User: The target is a bacterial DUF3276 family protein: MNVKNLTKGLKYKGEAEGKRQTYYVFEGSGYYFVISFKKNDPNTGNFNVVESDAVEYVLKKFSGSNGITAKDVFKASSKTRYFYGDLEALNVLYVLVATNRAKVDGRYKSMALYFNIK

The starting antibody Fv, with heavy (HC) and light (LC) chains each numbered sequentially, is: VH: QVQLQQSGPRLVRPSQTLSLTCAISGDSVTSSSAFWSWIRQSPSRGLEWLGRTIYRYGWRDDYAVSVKSRITVNPDTSRNQFTLQLNSVTPEDTALYYCAREPYRGFWSSQGFDYWGQGTLVTVSS VL: QSALTQPASVSGSPGQSITISCTGTSSDNLLIFIVSWYQQHPDKAPKVLLYEISKRPSGVSSRFSGSKSGNTASLTISGLQAEDQADYHCSSRARRGGIVFGGGTKLTVL

This is the structural model for those sequences.
Amino acid sequence: MNVKNLTKGLKYKGEAEGKRQTYYVFEGSGYYFVISFKKNDPNTGNFNVVESDAVEYVLKKFSGSNGITAKDVFKASSKTRYFYGDLEALNVLYVLVATNRAKVDGRYKSMALYFNIK
Amino acid sequence: QVQLQQSGPRLVRPSQTLSLTCAISGDSVTSSSAFWSWIRQSPSRGLEWLGRTIYRYGWRDDYAVSVKSRITVNPDTSRNQFTLQLNSVTPEDTALYYCAREPYRGFWSSQGFDYWGQGTLVTVSS
Amino acid sequence: QSALTQPASVSGSPGQSITISCTGTSSDNLLIFIVSWYQQHPDKAPKVLLYEISKRPSGVSSRFSGSKSGNTASLTISGLQAEDQADYHCSSRARRGGIVFGGGTKLTVL
């Protein structure tokens, strides 16, 4: 997908380091866009969309929590409309990291990322 | 293949609760691959999505803002059905009500109601 | 007023091509403006014609095609037939979650 055109007119908010790549976070029209670029093509990559209300929901529900994963967030958020899987919750956590509302806890040696929510 | 069969009363008095049932054959209400939705149609507002539920590690509900305070979509796994419950109805709730299935393929690729119930015309009047 | 705007009516003659538009608000012209289309004959439930802008479910004629430019999606019916006379609805995701439908378009085949 050509992601360069998507970012036109969006506000850059920051980035989050995933396990394999860096994710860049943009905001517009009540959404966040979590974008990764292909290593050999800065115009091509993948994106995921996160509702701003989902970010606020996770921040309010998990503020002060430490050592949590995307799966923990997904499982604890039953009956919400914001998540239908772990990966959707992970993108919300990336938005929190990019906006300085959370940090990755690098002390964990695991396949999953662990987050500390401010 | 998939069939949705609706049932429920066709006349409801103002202030009461509208309750409709959608029985599913050819699929499961606990399928992680589909939303189970309610949509209504009236001459004044056209088609109006009301809400949906899906089972993905717990029930995940989403409701239209216009009815959010009055609506519940309830799955019944033992009977393989789901119900619409709309509280405190007024004549404005008079409409043809449909249940429908919406395939889930990810947040932004999930759309398209591929199977619909037969419709139930519900009149709300004294 | 609907968040998706469709013309109230469109007409065409057998064999012609016609196009029905569905226009969102200006904020819906991002890549996330993704539209489905439904055909509805009188006294019948709607039937999905297209999803994800241009994808046809199995069993839907290739005479139905879809496209998008900015915040306007289009349904094109080629080789118009009498049985195409129906109401046509577009739908998309709402900004705050959920799904919205356009007001509908009555197609008359003359």

Model: Every structure and binding outcome here comes from prediction, not measurement.

User: Which way does binding move with HC tyrosine 104 to asparagine?

Model: Sharply downward, in the prediction. In CDR-H3, HC Tyr104 rests against target Tyr84 and hydrogen-bonds to target Glu88. Asparagine is probably too short to do both, though the variant yields no reliable pose.

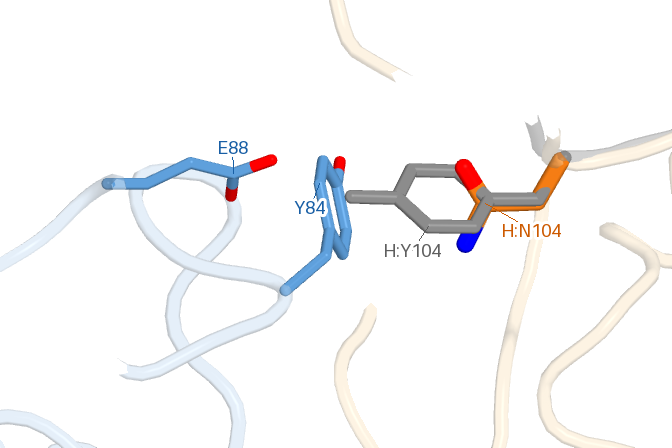
HC tyrosine 104 (gray) to asparagine (orange), overlaid on the reference pose, with target Tyr84 and Glu88 (blue). Each close-up shows one of several predicted models, with close polar atoms joined by dashes; a bond that most other predictions lack is treated as absent in the text.

User: Should HC arginine 52 to leucine plus HC arginine 60 to tyrosine bind worse than the reference, our best design so far?

Model: Yes, it is predicted to bind far worse. These CDR-H2 arginines supply hydrogen bonds, HC Arg52 to target Tyr84 and HC Arg60 to the target backbone at Phe74 and Ser77. The variant cannot be placed confidently, and neither change can be blamed alone.

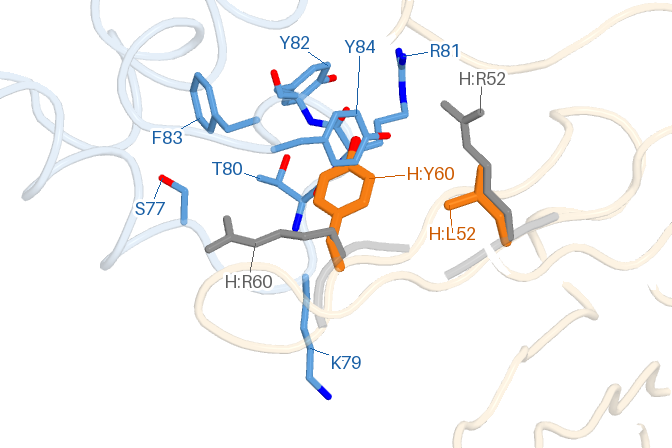
HC arginine 52 to leucine and arginine 60 to tyrosine, overlaid on the reference pose near target Ser77 and Tyr84.

User: Would HC arginine 60 to methionine alone hurt the grip?

Model: Yes, predicted binding weakens. HC Arg60 also lies against target Phe74, Ser78 and Tyr84. Methionine could mimic that packing but cannot donate hydrogen bonds, a plausible cause, although its pose is uncertain.

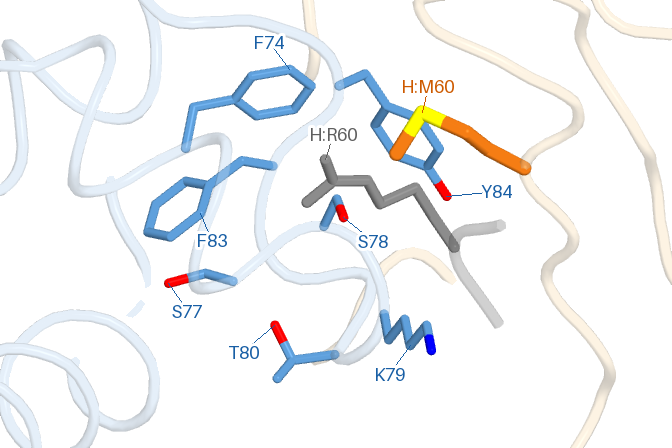
HC arginine 60 to methionine, with target Phe74, Ser77, Ser78 and Tyr84.

User: Is LC leucine 30 to isoleucine worse than the reference?

Model: No, they are predicted to be comparable. LC Leu30 grazes target Ser29, whereas isoleucine meets target Tyr31 and Phe33. HC Phe107 meanwhile loses contact with target Glu88, perhaps offsetting that gain. The starting design remains the reference.

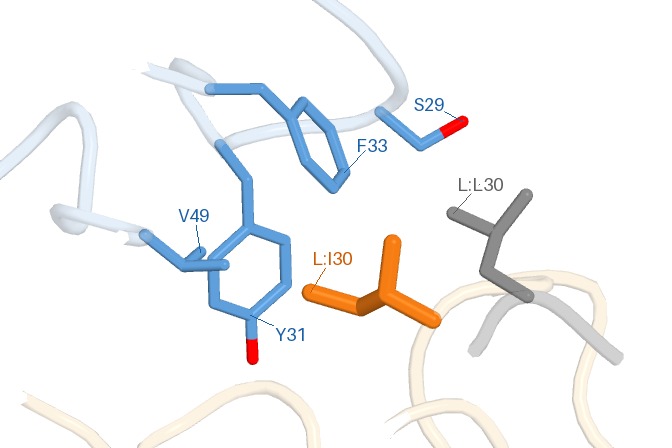
LC leucine 30 to isoleucine, with target Ser29, Tyr31 and Phe33.

User: In which direction does HC tyrosine 57 to tryptophan take binding?

Model: Predicted binding falls steeply. HC Tyr57 sits against Phe74 and Lys75 on a target helix. The larger ring may not fit there, but no dependable pose confirms this.

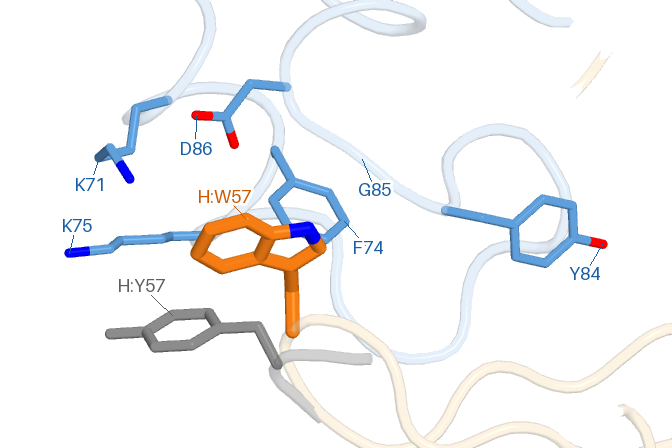
HC tyrosine 57 to tryptophan, overlaid on the reference pose beside target Phe74 and Lys75.

User: Should we expect worse binding from HC arginine 56 to asparagine with HC phenylalanine 107 to histidine?

Model: No, predicted binding is far better, and this becomes the reference. HC Asn56 keeps the hydrogen bond to target Tyr84's backbone but leans on target Phe74 instead of Tyr84. HC His107 only brushes target Asn48 and Glu88, where phenylalanine pressed against target Glu51 and Glu88. HC Asp62 gains a hydrogen bond to target Tyr84, and HC Tyr104 one to target Gly85's backbone. Smaller residues may let the loops settle, but neither change earns separate credit.

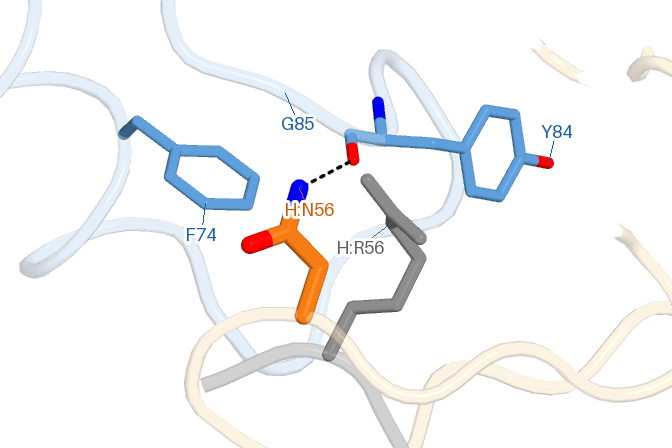
HC arginine 56 to asparagine, with target Phe74, Tyr84 and Gly85.

User: Would HC tyrosine 104 to arginine with HC tryptophan 108 to leucine loosen the hold?

Model: Yes, greatly, according to the prediction. This step removes the HC Tyr104 ring from target Tyr84, Gly85 and Glu88, and the HC Trp108 ring from target Val49. No trustworthy pose shows which loss matters more.

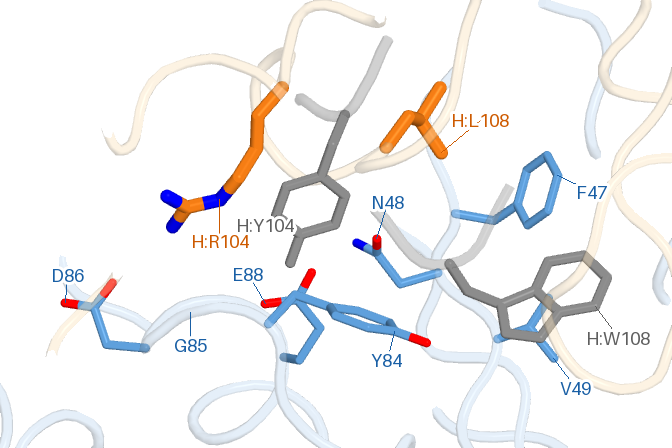
HC tyrosine 104 to arginine and tryptophan 108 to leucine, with target Val49, Tyr84 and Glu88.

User: Is LC arginine 95 to glycine worse at binding?

Model: No, it is predicted to be better and is carried forward. The CDR-L3 arginine lay against target Tyr31, which glycine hardly reaches. HC Trp108 now packs against target Tyr31 and Glu51 and hydrogen-bonds to the latter, suggesting that removing the arginine makes room for it.

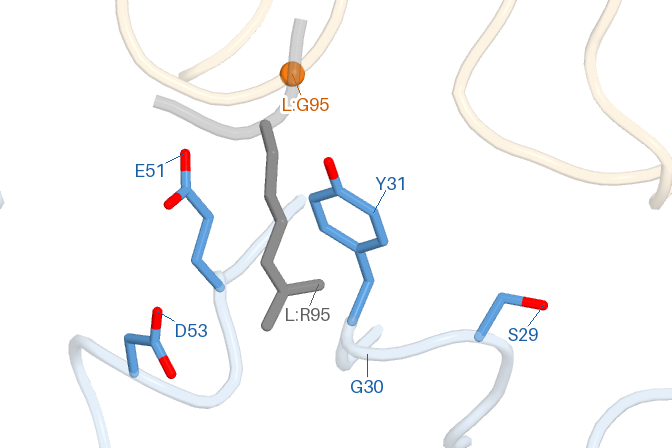
LC arginine 95 to glycine, with target Tyr31 and Glu51.

User: How does binding shift with HC glycine 106 to phenylalanine plus HC tryptophan 108 to isoleucine?

Model: Computed binding deteriorates severely. Both original residues hydrogen-bond to target Asn48 through their backbones, and both bonds vanish. HC Phe106 reaches target Leu87, but HC Ile108 makes no lasting contact, and LC Arg93 loses its salt bridge to target Glu51. The new packing apparently cannot compensate.

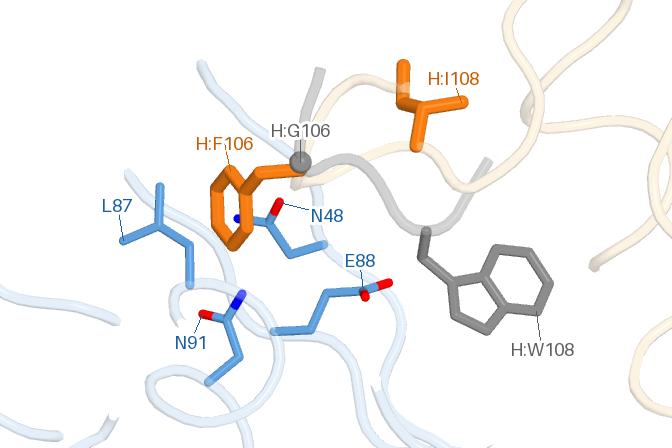
HC glycine 106 to phenylalanine and tryptophan 108 to isoleucine, with the reference overlaid on the new pose near target Asn48 and Leu87.

User: In deciding what to keep, should we expect HC phenylalanine 35 to isoleucine to bind worse?

Model: Yes, it is modelled as worse than the reference. Either CDR-H1 residue touches target Tyr84, but CDR-H3 loses contacts with target Tyr31, Asn48 and Gly85, while HC Arg52 and Arg60 regain hydrogen bonds. The flat ring may help position neighbouring loops.

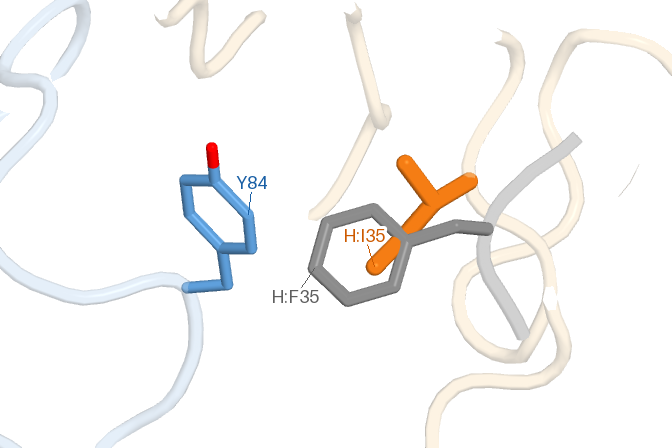
HC phenylalanine 35 to isoleucine, with target Tyr84.

User: Would HC tyrosine 104 to tryptophan hurt the grip?

Model: Yes, predicted binding is much weaker. Tryptophan still covers target Tyr84, Gly85 and Glu88 but loses the hydrogen bonds to the latter two, and HC Trp108 loses its bond to target Glu51. An aromatic ring alone seems insufficient here.

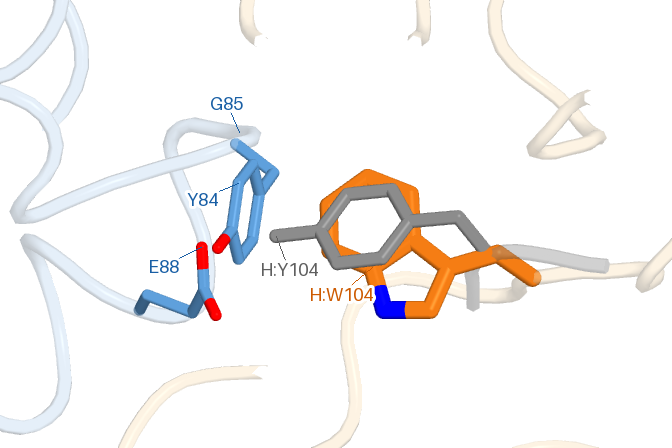
HC tyrosine 104 to tryptophan, with target Tyr84, Gly85 and Glu88.

User: Is HC asparagine 56 to serine worse than the reference?

Model: Yes, far worse in the prediction. Serine preserves the bond to target Tyr84's backbone but no longer packs against target Phe74, and HC Ile54 slips off target Tyr84. Asparagine's extra reach probably matters.

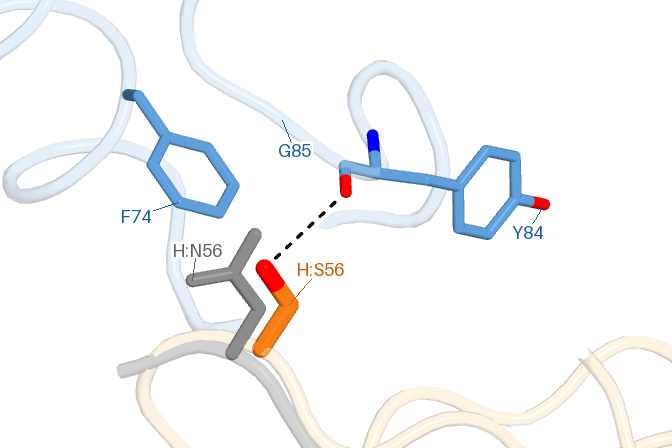
HC asparagine 56 to serine, with target Phe74 and Tyr84.

User: Which way does binding go with HC arginine 60 to tryptophan and HC histidine 107 to lysine?

Model: Strongly downward, as modelled. HC Trp60 retains the packing but loses hydrogen bonds to the target backbone at Ser77 and Phe83. HC Lys107 gains bonds to target Arg81 and Glu88, yet the antibody shifts, and HC Asn56 and Tyr57 lose contacts on the target helix. Either change could be responsible.

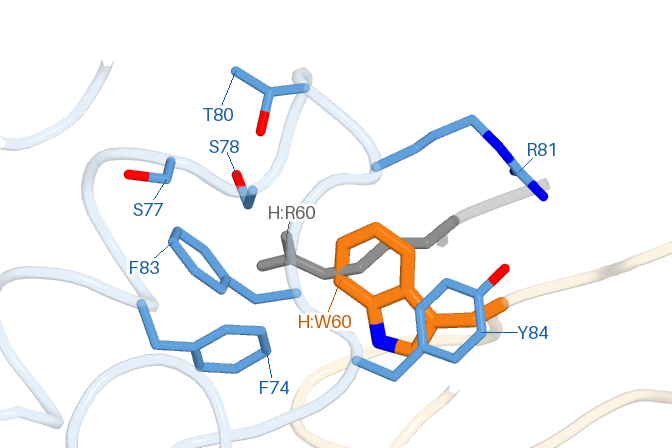
HC arginine 60 to tryptophan, with target Phe74, Ser77, Phe83 and Tyr84.

User: Should HC phenylalanine 35 to serine bind worse than the reference?

Model: Yes, it is expected to bind far worse. No convincing pose emerges, but small, polar serine presumably cannot support target Tyr84 as phenylalanine, or even isoleucine, does.

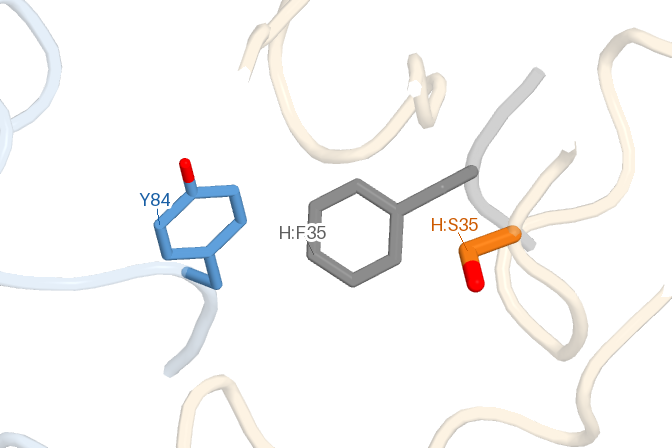
HC phenylalanine 35 to serine, with target Tyr84.

User: Would LC arginine 96 to asparagine weaken the hold?

Model: No, predicted binding holds steady, and the reference stays. Salt bridges to target Glu51 and Asp53 disappear, and asparagine merely skims target Arg81. The contacts do not explain why this costs so little.

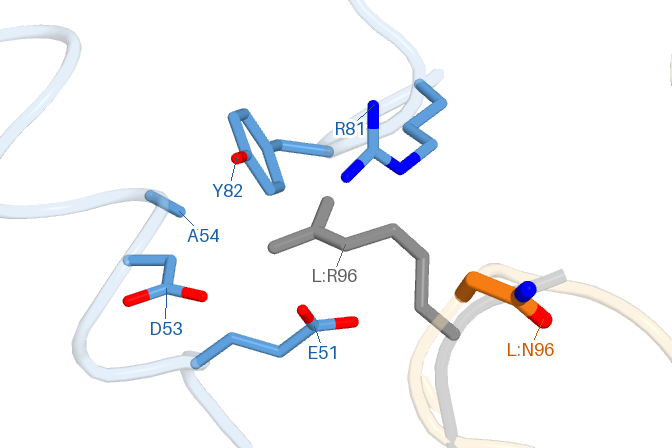
LC arginine 96 to asparagine, with target Glu51, Asp53 and Arg81.

User: Is LC glutamate 52 to valine worse at binding?

Model: No, it is predicted to be better and becomes the reference. The CDR-L2 glutamate scarcely meets target Met1, and valine has no stable target contact. The benefit looks indirect: LC Leu31 gains packing against target Leu6 and Phe47, and HC Arg60 bonds to target Phe74's backbone.

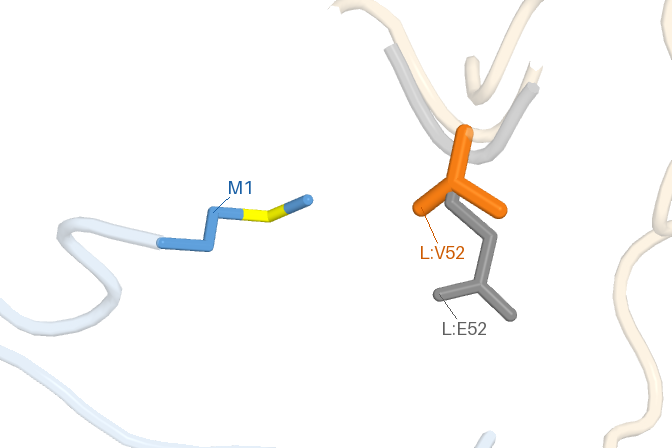
LC glutamate 52 to valine, with target Met1.

User: Which design comes out best overall?

Model: The one combining HC arginine 56 to asparagine, HC phenylalanine 107 to histidine, LC arginine 95 to glycine and LC glutamate 52 to valine. Its interface is confidently modelled, and its predicted binding is far better than the start's.

Its sequence is: VH: QVQLQQSGPRLVRPSQTLSLTCAISGDSVTSSSAFWSWIRQSPSRGLEWLGRTIYNYGWRDDYAVSVKSRITVNPDTSRNQFTLQLNSVTPEDTALYYCAREPYRGHWSSQGFDYWGQGTLVTVSS VL: QSALTQPASVSGSPGQSITISCTGTSSDNLLIFIVSWYQQHPDKAPKVLLYVISKRPSGVSSRFSGSKSGNTASLTISGLQAEDQADYHCSSRAGRGGIVFGGGTKLTVL

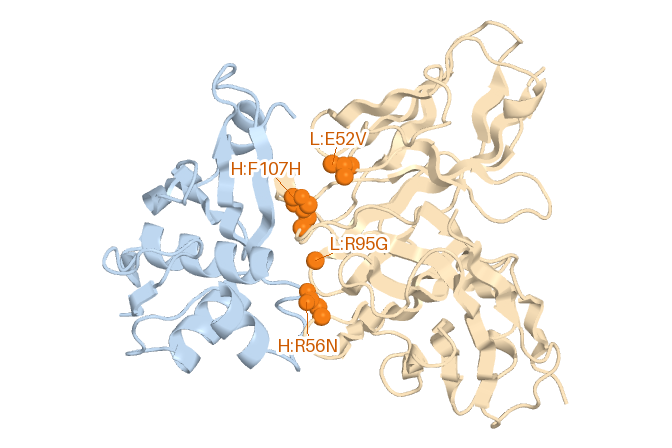
The final complex, with the target pale blue, the binder pale orange and side chains that differ from the start as orange spheres.

User: What does this target want from a binder?

Model: The predictions favor close packing plus hydrogen bonds around target Tyr84 and the Phe74 helix. That means a flat ring at HC Phe35, rings with hydroxyls at HC Tyr57 and Tyr104, a compact amide at HC Asn56, and a long donor to the target backbone at HC Arg60.

On the target's strands, they favor HC Gly106 and Trp108, changed only in pairs, against target Tyr31, Asn48, Val49 and Glu51, with LC Gly95 apparently leaving room. Hydrophobic CDR-L1 residues cover target Phe33 and Phe47. Valine is preferred to glutamate at LC 52, while the salt bridges of LC Arg96 appear dispensable.

They argue against shrinking HC Phe35 or Asn56, enlarging HC Tyr57, and giving up the hydrogen bonds of HC Arg60 or Tyr104, even for a side chain that can still pack.